# A nanobody against a TFIIIC B-block binding subunit domain protein

The starting design was a nanobody (VHH) modelled with all three CDR loops against its target, a B-block binding subunit of TFIIIC domain-containing protein, or possibly one domain of it.

Target sequence: MVVFGVSKGCLKVLKVLSSSRANGTTQKEIIAATGLSVRSVKYALKTLVLRRLIWEIFLMDDLRCKMYLYGGKNGDK

Starting design: QVQLVESGGGLVQAGASLRLSCAASGSISSDNIFEMGWYRQAPGKQRELVAAIISLNGNTNYADSVKGRFTISRDRAKNMVYLQMNSLKPEDTAVYYCNFLYDGGGELVESWGQGTQVTVSS

This is the structural model for those sequences.
């Protein structure tokens, strides 16, 4: 069974993140790249983080600047 | 949709090893797969994650109960995922399911196999 809108939103966000550099991508950048509403992007990000497909990170100097990465932390080190 | 077929289950004694395999049939490009994993379900319990591997970078996630004993691996060319299970315990007895998460024609799709029984006797 396919949940219309949710499955497509999650896929669009995941595709943006899968093509991003290892530095991560902000919510604002994801909204711009996907063309989705803020609400749709927030829901997709929450879903993908809960599924452990993407990772939420912060820039060291600005705890309010959230970025997202597909595949969790870079560097299996 | 993709059909997944597990194999390699069986009845073994505690301390033994088994290797599970999961093959995808149907038309799917490895570029469209985001995650492959193994889940298990014992009688009367909820299905739980055992191990998963992220397609992008090969990062793995294991349930605490199997860390150090089980290893997930993949063959990207063949769209296969494996679970090497060492030092098996009676508590590992369950039906083991593989799953793939992938781009299924513009939607994020999750497919499951039929399951393979693993039984570990003391």
């Amino acid at each position: 069974m396919v949940v219309f809108g949710v499955s497509k939103g999650c896929l669009k966000v995941l595709k943006v993140l899968s093509s991003s550099r290892a530095n991560g991508t902000t919510q604002k950048e994801i909204i711009a790249a996907t063309g989705l509403s803020v609400r749709s992007v927030k829901y997709a990000l929450k879903t993908l983080v809960l599924r452990r497909l993407i990772w939420e990170i912060f820039l060291m100097d600005d705890l309010r600047c959230k970025m997202y990465l597909y595949g969790g932390k870079n560097g299996d080190k | 949709q993709v059909q997944l077929v597990e194999s390699g289950g069986g009845l073994v004694q505690a301390g033994a090893s088994l290797r599970l395999s999961c093959a995808a049939s149907g038309s799917i490009s490895s570029d469209n797969i985001f995650e492959m994993g193994w889940y298990r379900q014992a009688p009367g319990k909820q299905r739980e994650l055992v191990a998963a591997i992220i397609s992008l970078n090969g990062n793995t996630n294991y349930a605490d109960s199997v860390k150090g004993r089980f290893t997930i691996s993949r063959d990207r060319a063949k769209n296969m995922v494996y679970l090497q299970m060492n030092s098996l315990k009676p508590e590992d007895t369950a039906v083991y399911y593989c799953n793939f998460l992938y781009d299924g024609g513009g939607e994020l799709v999750e497919s499951w196999g039929q399951g393979t029984q693993v039984t570990v006797s003391s």

In CDR1, F34 lay against target L11, L14 and Y70, while E35 formed a salt bridge with target R51. CDR2 met target Y70 and G71. In CDR3, L101 touched target L53, L108 covered target L11 and L14, and D103 and E110 paired with target K15 and R51, respectively. Numbering is sequential along each chain and follows no antibody scheme.

All structures and effects on binding are computed predictions, plausible perhaps, but not measured. A script chose the mutations, and each mutant was compared with its parent, the best design up to that point. Mutated residues always belong to the binder.

## CDR3 and the surface around target L11, R51 and L53

The first mutant combined L101→F, G106→A and L108→M, and computed binding went down sharply. In the parent, both leucines rested on target leucines, and L108 also made a backbone hydrogen bond with target S7. The mutant could not be placed reliably, so its contacts offered no explanation.

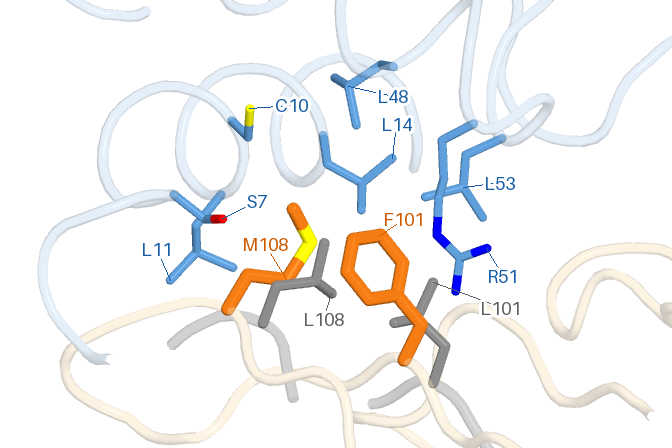
L108→M and L101→F near target L11, L14 and L53, with old side chains in gray, new ones in orange and target residues in blue. The close-ups each come from a single predicted structure, whose polar contacts are dashed; the text counts only contacts that most of the models share.

L101→I with L108→F was predicted to be neutral, and the parent was kept. The binder shifted, with I101 reaching target L14 as well as L53. F108 spread onto target K15 and S18 but lost the bond to S7, and binder F34 left target L11 and L14. Gains and losses may have cancelled.

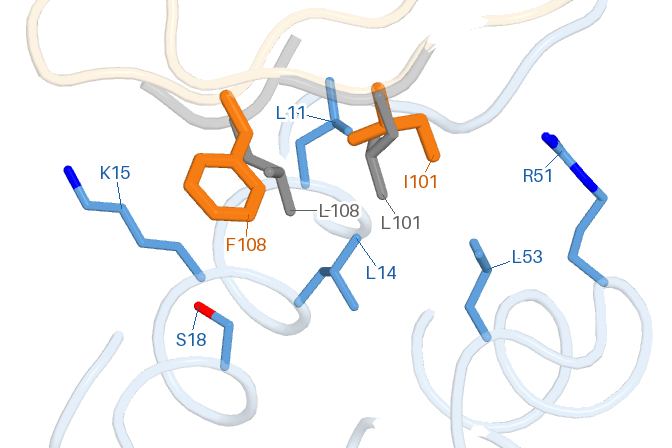
L108→F and L101→I beside target L11, L14, S18 and L53, with the old binder laid onto the new pose.

S55→H, L101→A and E110→D together scored above the parent and were carried forward. The small A101 still touched target L53, which binder L108 now reached too, perhaps because there was more room. D110 kept the salt bridge to target R51 and added packing against it, while H55, like the serine, only grazed target Y70. No single mutation could be credited.

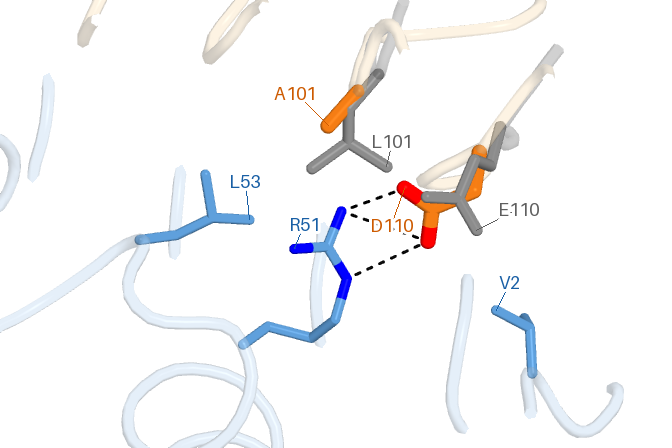
E110→D and L101→A with target V2, R51 and L53.

D103→P with L108→Y was expected to reduce affinity greatly. No dependable pose emerged, but proline could not replace the charge that D103 had offered target K15. Tyrosine also brought a bulky ring and a hydroxyl to the nonpolar site formed by target C10, L11, L14 and L53, so either mutation could have been responsible.

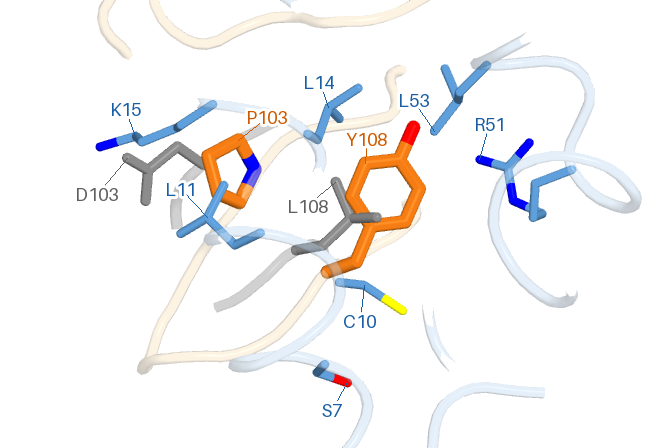
L108→Y and D103→P laid onto the parent's pose, near target L11, L14 and K15.

The mutant carrying G106→Y, E107→D and D110→Q scored far below the parent. G106 had skimmed target K8 and L11, E107 had leaned on K8, and D110 had paired with target R51. Losing that charge pair or the flexibility of glycine might have mattered, although the mutant's position was too uncertain to tell.

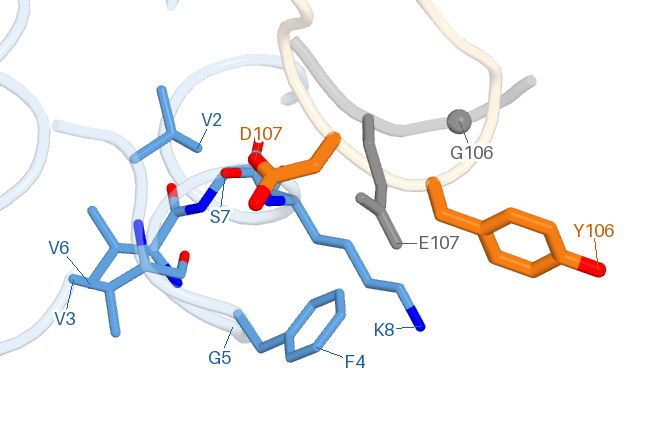
E107→D and G106→Y laid onto the parent's pose, alongside target V2 through K8.

N61→Y with L108→F was predicted to be strongly deleterious. N61 had only brushed target R52, whereas L108 had sat among the target's leucines, and no reliable arrangement was found for their replacements. Phenylalanine had been tolerated at 108 alongside I101, so its effect may have depended on the rest of the binder.

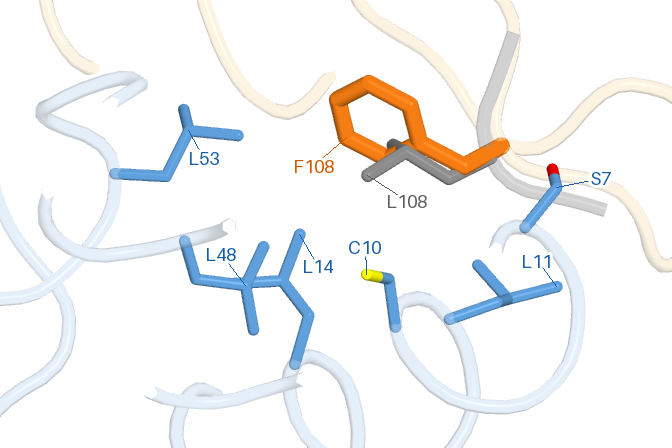
L108→F among target C10, L11, L14, L48 and L53.

## CDR2 and the target's C-terminal stretch

With T60→Y and N61→Y, computed binding was essentially unchanged, and neither mutation was kept. Both positions had been peripheral. Y60 now made a backbone hydrogen bond with target D76 and lay against K77, while Y61 met target G75. Extra contacts with this probably flexible tail seemed to be worth little. The tolerance of Y61 here also cast suspicion on F108 in the previous mutant.

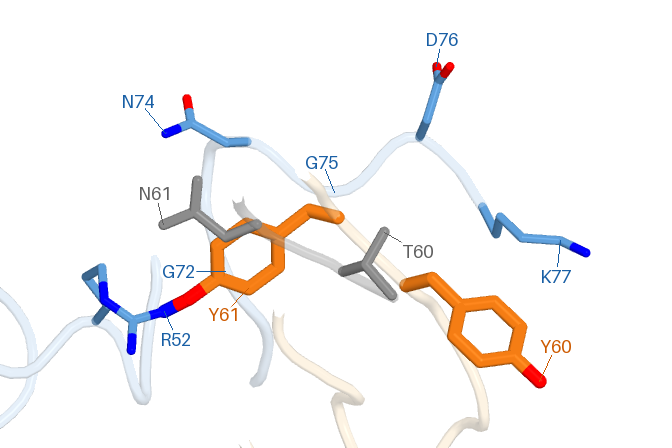
T60→Y and N61→Y near target R52, G75, D76 and K77.

I54→Y with E107→L was expected to enhance affinity, and this mutant became the parent. Y54 kept the isoleucine's contacts with target Y70 and G71, extended to G72, and hydrogen-bonded to the backbone of target R52. Tyrosine plausibly suited this spot because its ring can lie flat on glycines while its hydroxyl finds a polar partner. L107 gave up the glutamate's contact with target K8, and binder L108 lost its bond to target S7. The contacts pointed toward Y54, though it was not tested alone.

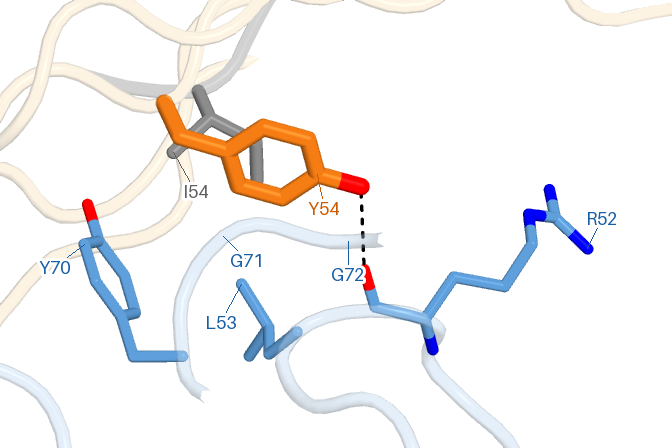
I54→Y with target R52, L53, Y70, G71 and G72.

## The target's N-terminus, R51 and Y70

V109→W with D110→L brought computed binding down. W109 lay on target F4 and G5, where valine had made little contact, and L110 touched target V6 and R51 and bonded to the backbone of F4. However, target R51 lost its salt bridges to binder D110 and E35 and its hydrogen bond to binder N99. The added nonpolar contact apparently did not compensate for stripping the arginine of these partners.

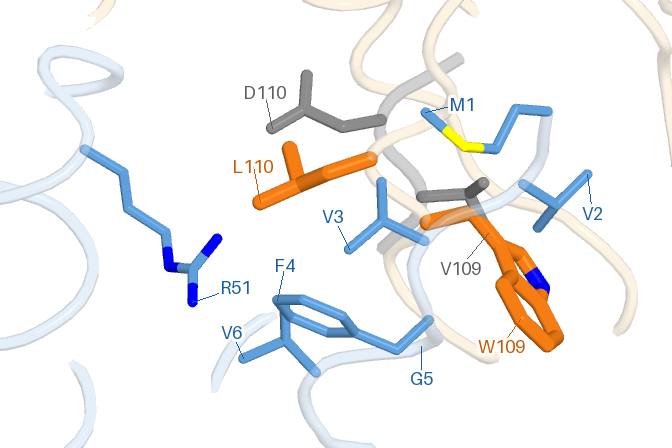
D110→L and V109→W beside target F4, G5, V6 and R51.

The combination of F34→I, L56→M and T60→I scored below the parent. I34 kept the backbone hydrogen bond to target Y70 and touched L14 and L53, but no longer packed against target L11, S18 or Y70. M56 picked up target S18, and I60 stayed at the margin. The loss of the broad aromatic ring at 34 was a likely, though unproven, cause.

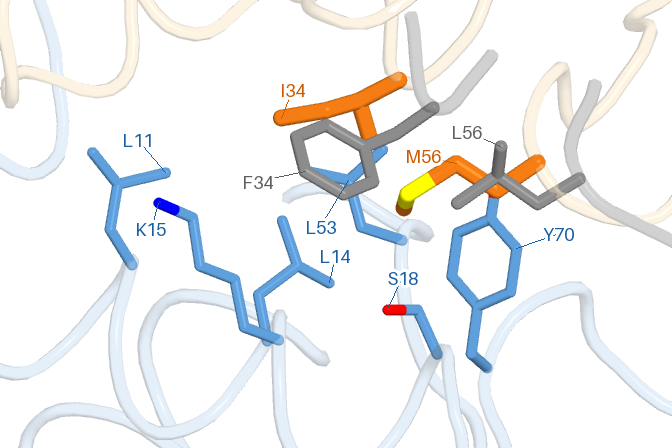
F34→I and L56→M near target L11, L14, S18 and Y70.

N59→T with D110→E made computed binding go up, and both were retained. N59 had made only glancing contacts in this parent, whereas T59 rested on target G72 and hydrogen-bonded to its backbone. E110, a return to the starting residue, kept the contacts with target F4 and R51 and added a backbone hydrogen bond with target V2. Either acid could thus pair with R51, and the gain could have come from either mutation.

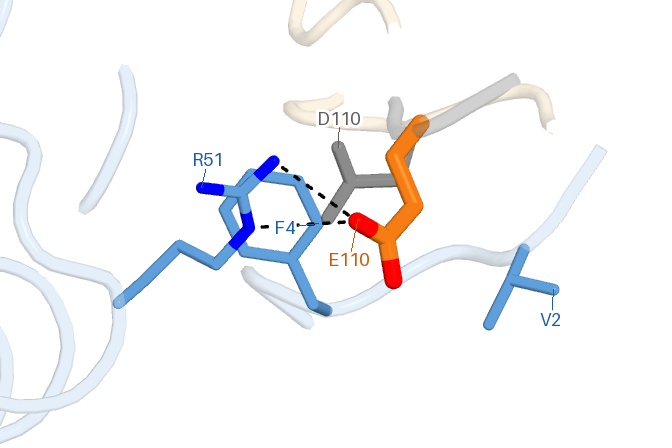
D110→E with target V2, F4 and R51.

## The segment from target Y70 to K73 and the patch around F4 and L11

Y54→I with H55→I was predicted to be highly deleterious. I54 still touched target Y70 and G71, but it lost L53, G72 and the hydrogen bond to R52. The hydrogen bonds from binder positions 55, 56 and 57 to target Y70 also disappeared, suggesting that this whole stretch of CDR2 had loosened.

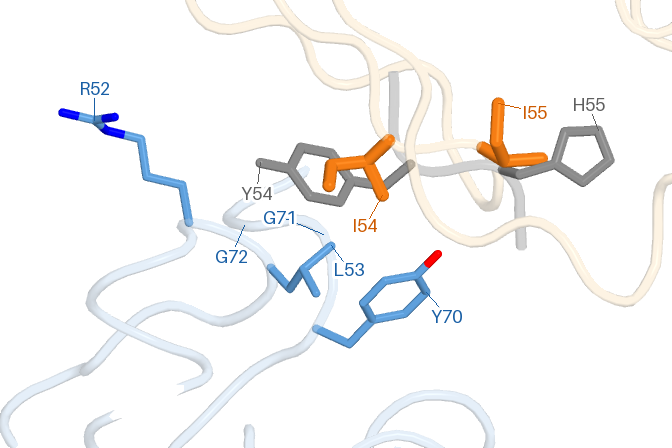
Y54→I and H55→I beside target R52, Y70, G71 and G72.

For N61→Q with L108→Q, computed binding fell steeply. N61 had touched target G72 and bonded to the backbone of K73. L108 had by now formed backbone hydrogen bonds with target F4 and G5, while nestling against F4, L11 and L14. Both glutamines made only faint contact. A polar amide was probably a poor match for the greasy site at 108, though the loss at 61 may have contributed.

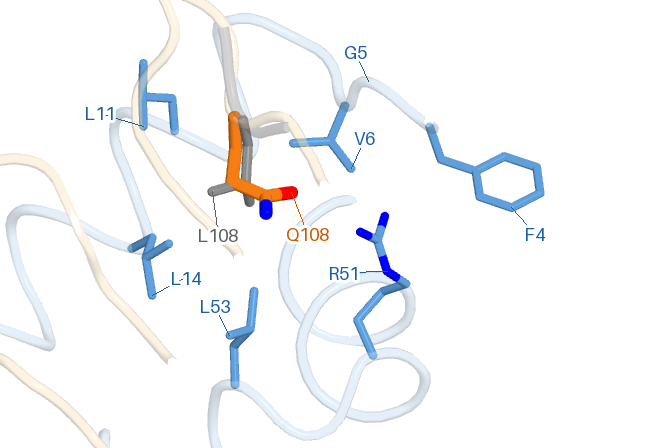
L108→Q among target F4, G5, L11 and L14.

N57→V with A101→M was expected to reduce affinity. Valine stayed against target Y70 but, having no polar side chain, gave up the hydrogen bond to its backbone. M101 touched target L53 where alanine had touched F4, and binder E35 lost its salt bridge to target R51. The larger residue may have disturbed its neighbours.

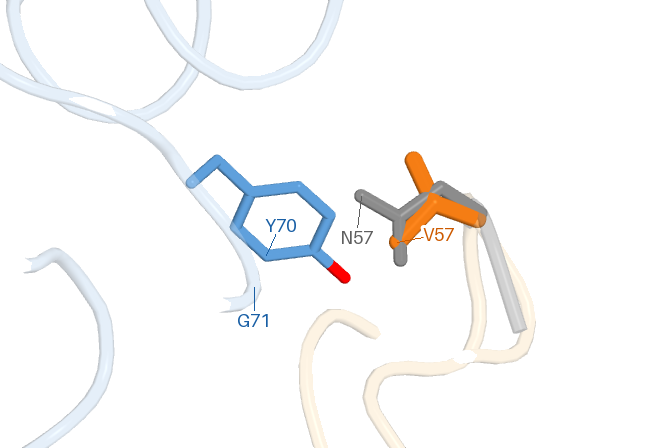
N57→V next to target Y70 and G71.

The mutant with F34→P, N57→L and Y102→L scored far below the parent. It had no trustworthy pose, leaving only the old contacts as clues. F34 and N57 had both hydrogen-bonded to target Y70, while Y102 had scarcely reached target M1. Proline, lacking both an aromatic ring and a backbone NH, seemed especially ill suited to replace F34.

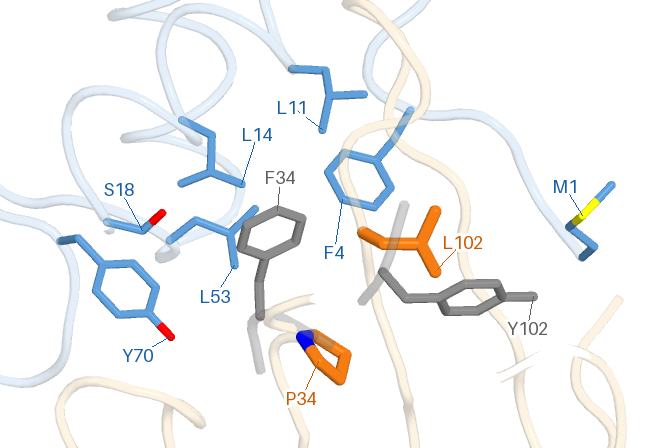
F34→P and Y102→L laid onto the parent's pose, with target M1, L11, L14 and Y70.

T60→A with L108→P was predicted to be deleterious. P108 kept the backbone hydrogen bond with target F4 but lost the one with G5, consistent with proline's inability to donate one. It also let go of target L11 and L14. A60 gained contacts with target D76 and K77, but the tail again seemed to offer little in return.

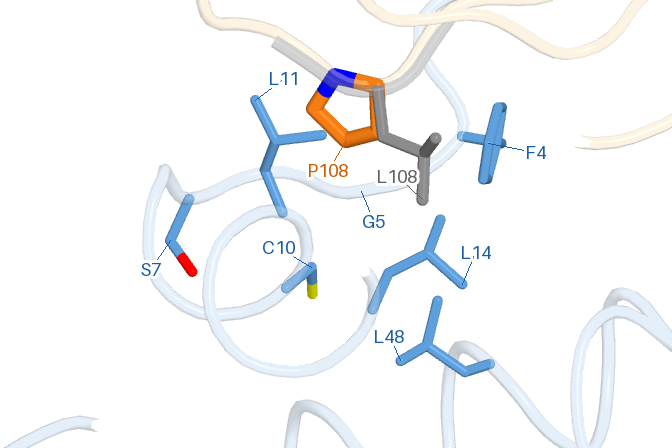
L108→P near target F4, G5, L11 and L14.

N57→V with D103→K sent computed binding far down. The complex could not be modelled with confidence, but the lysine put a positive charge where D103 had paired with target K15. Since V57 had also appeared in a mutant with a milder loss, charge repulsion was a reasonable suspect for the additional damage.

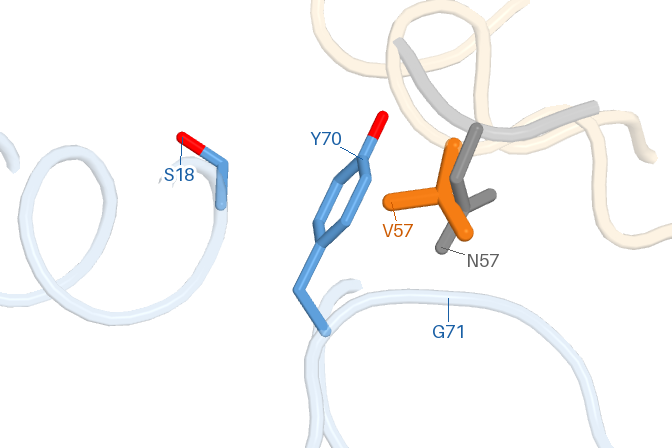
N57→V laid onto the parent's pose, near target S18, Y70 and G71.

Y54→I with H55→S, which restored both starting residues, was expected to reduce affinity severely. As in the mutant with isoleucine at both positions, the hydrogen bond to target R52 vanished, along with those from binder positions 55 to 57 to target Y70. The same pattern with two different residues at 55 implicated the loss of Y54, although both mutants also lacked H55.

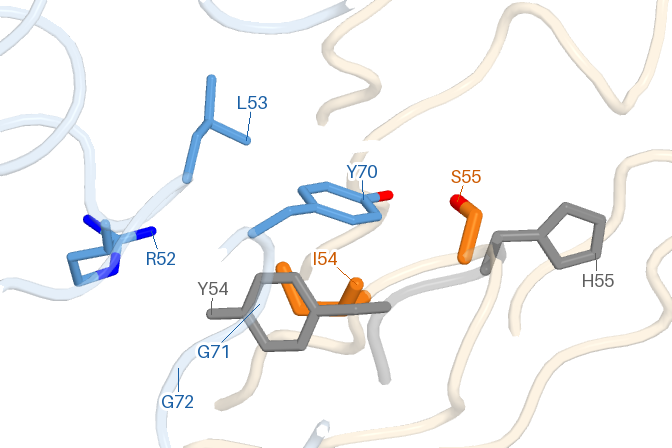
Y54→I and H55→S with target R52, L53, Y70 and G72.

## The interface as a whole

The best design was the one produced by N59→T with D110→E. It scored far above the starting design, and its interface was predicted with confidence. Its net mutations were I54→Y, S55→H, N59→T, L101→A and E107→L.

Final design: QVQLVESGGGLVQAGASLRLSCAASGSISSDNIFEMGWYRQAPGKQRELVAAIYHLNGTTNYADSVKGRFTISRDRAKNMVYLQMNSLKPEDTAVYYCNFAYDGGGLLVESWGQGTQVTVSS

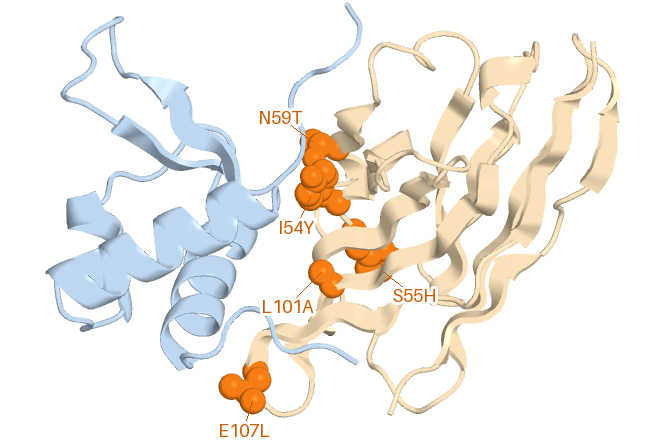
The whole final complex, with the target in pale blue, the binder in pale orange and side chains that differ from the start as orange spheres.

Because mutations always came in groups, the preferences at individual positions remained inferences. The predictions favored a hydrophobic centre over target L11 and L14, supplied by an aromatic F34 and an aliphatic L108 whose backbone could pair with target F4 and G5. A small residue at binder position 101 fitted well beside it. Around this centre they favored acids, with D103 facing target K15, and E35 and an acidic residue at 110 facing target R51. In CDR2 they favored tyrosine at 54, accompanied by H55, to span target R52 and Y70 through G72, and compact polar residues at 57, 59 and 61 to hydrogen-bond to the target's backbone.

The predictions disfavored mutants that removed or reversed the acidic charges, took the ring from 34 or 54, or put a polar residue or proline at 108, where no replacement for leucine was part of an improvement. Added contacts with target D76 and K77 came with no predicted gain.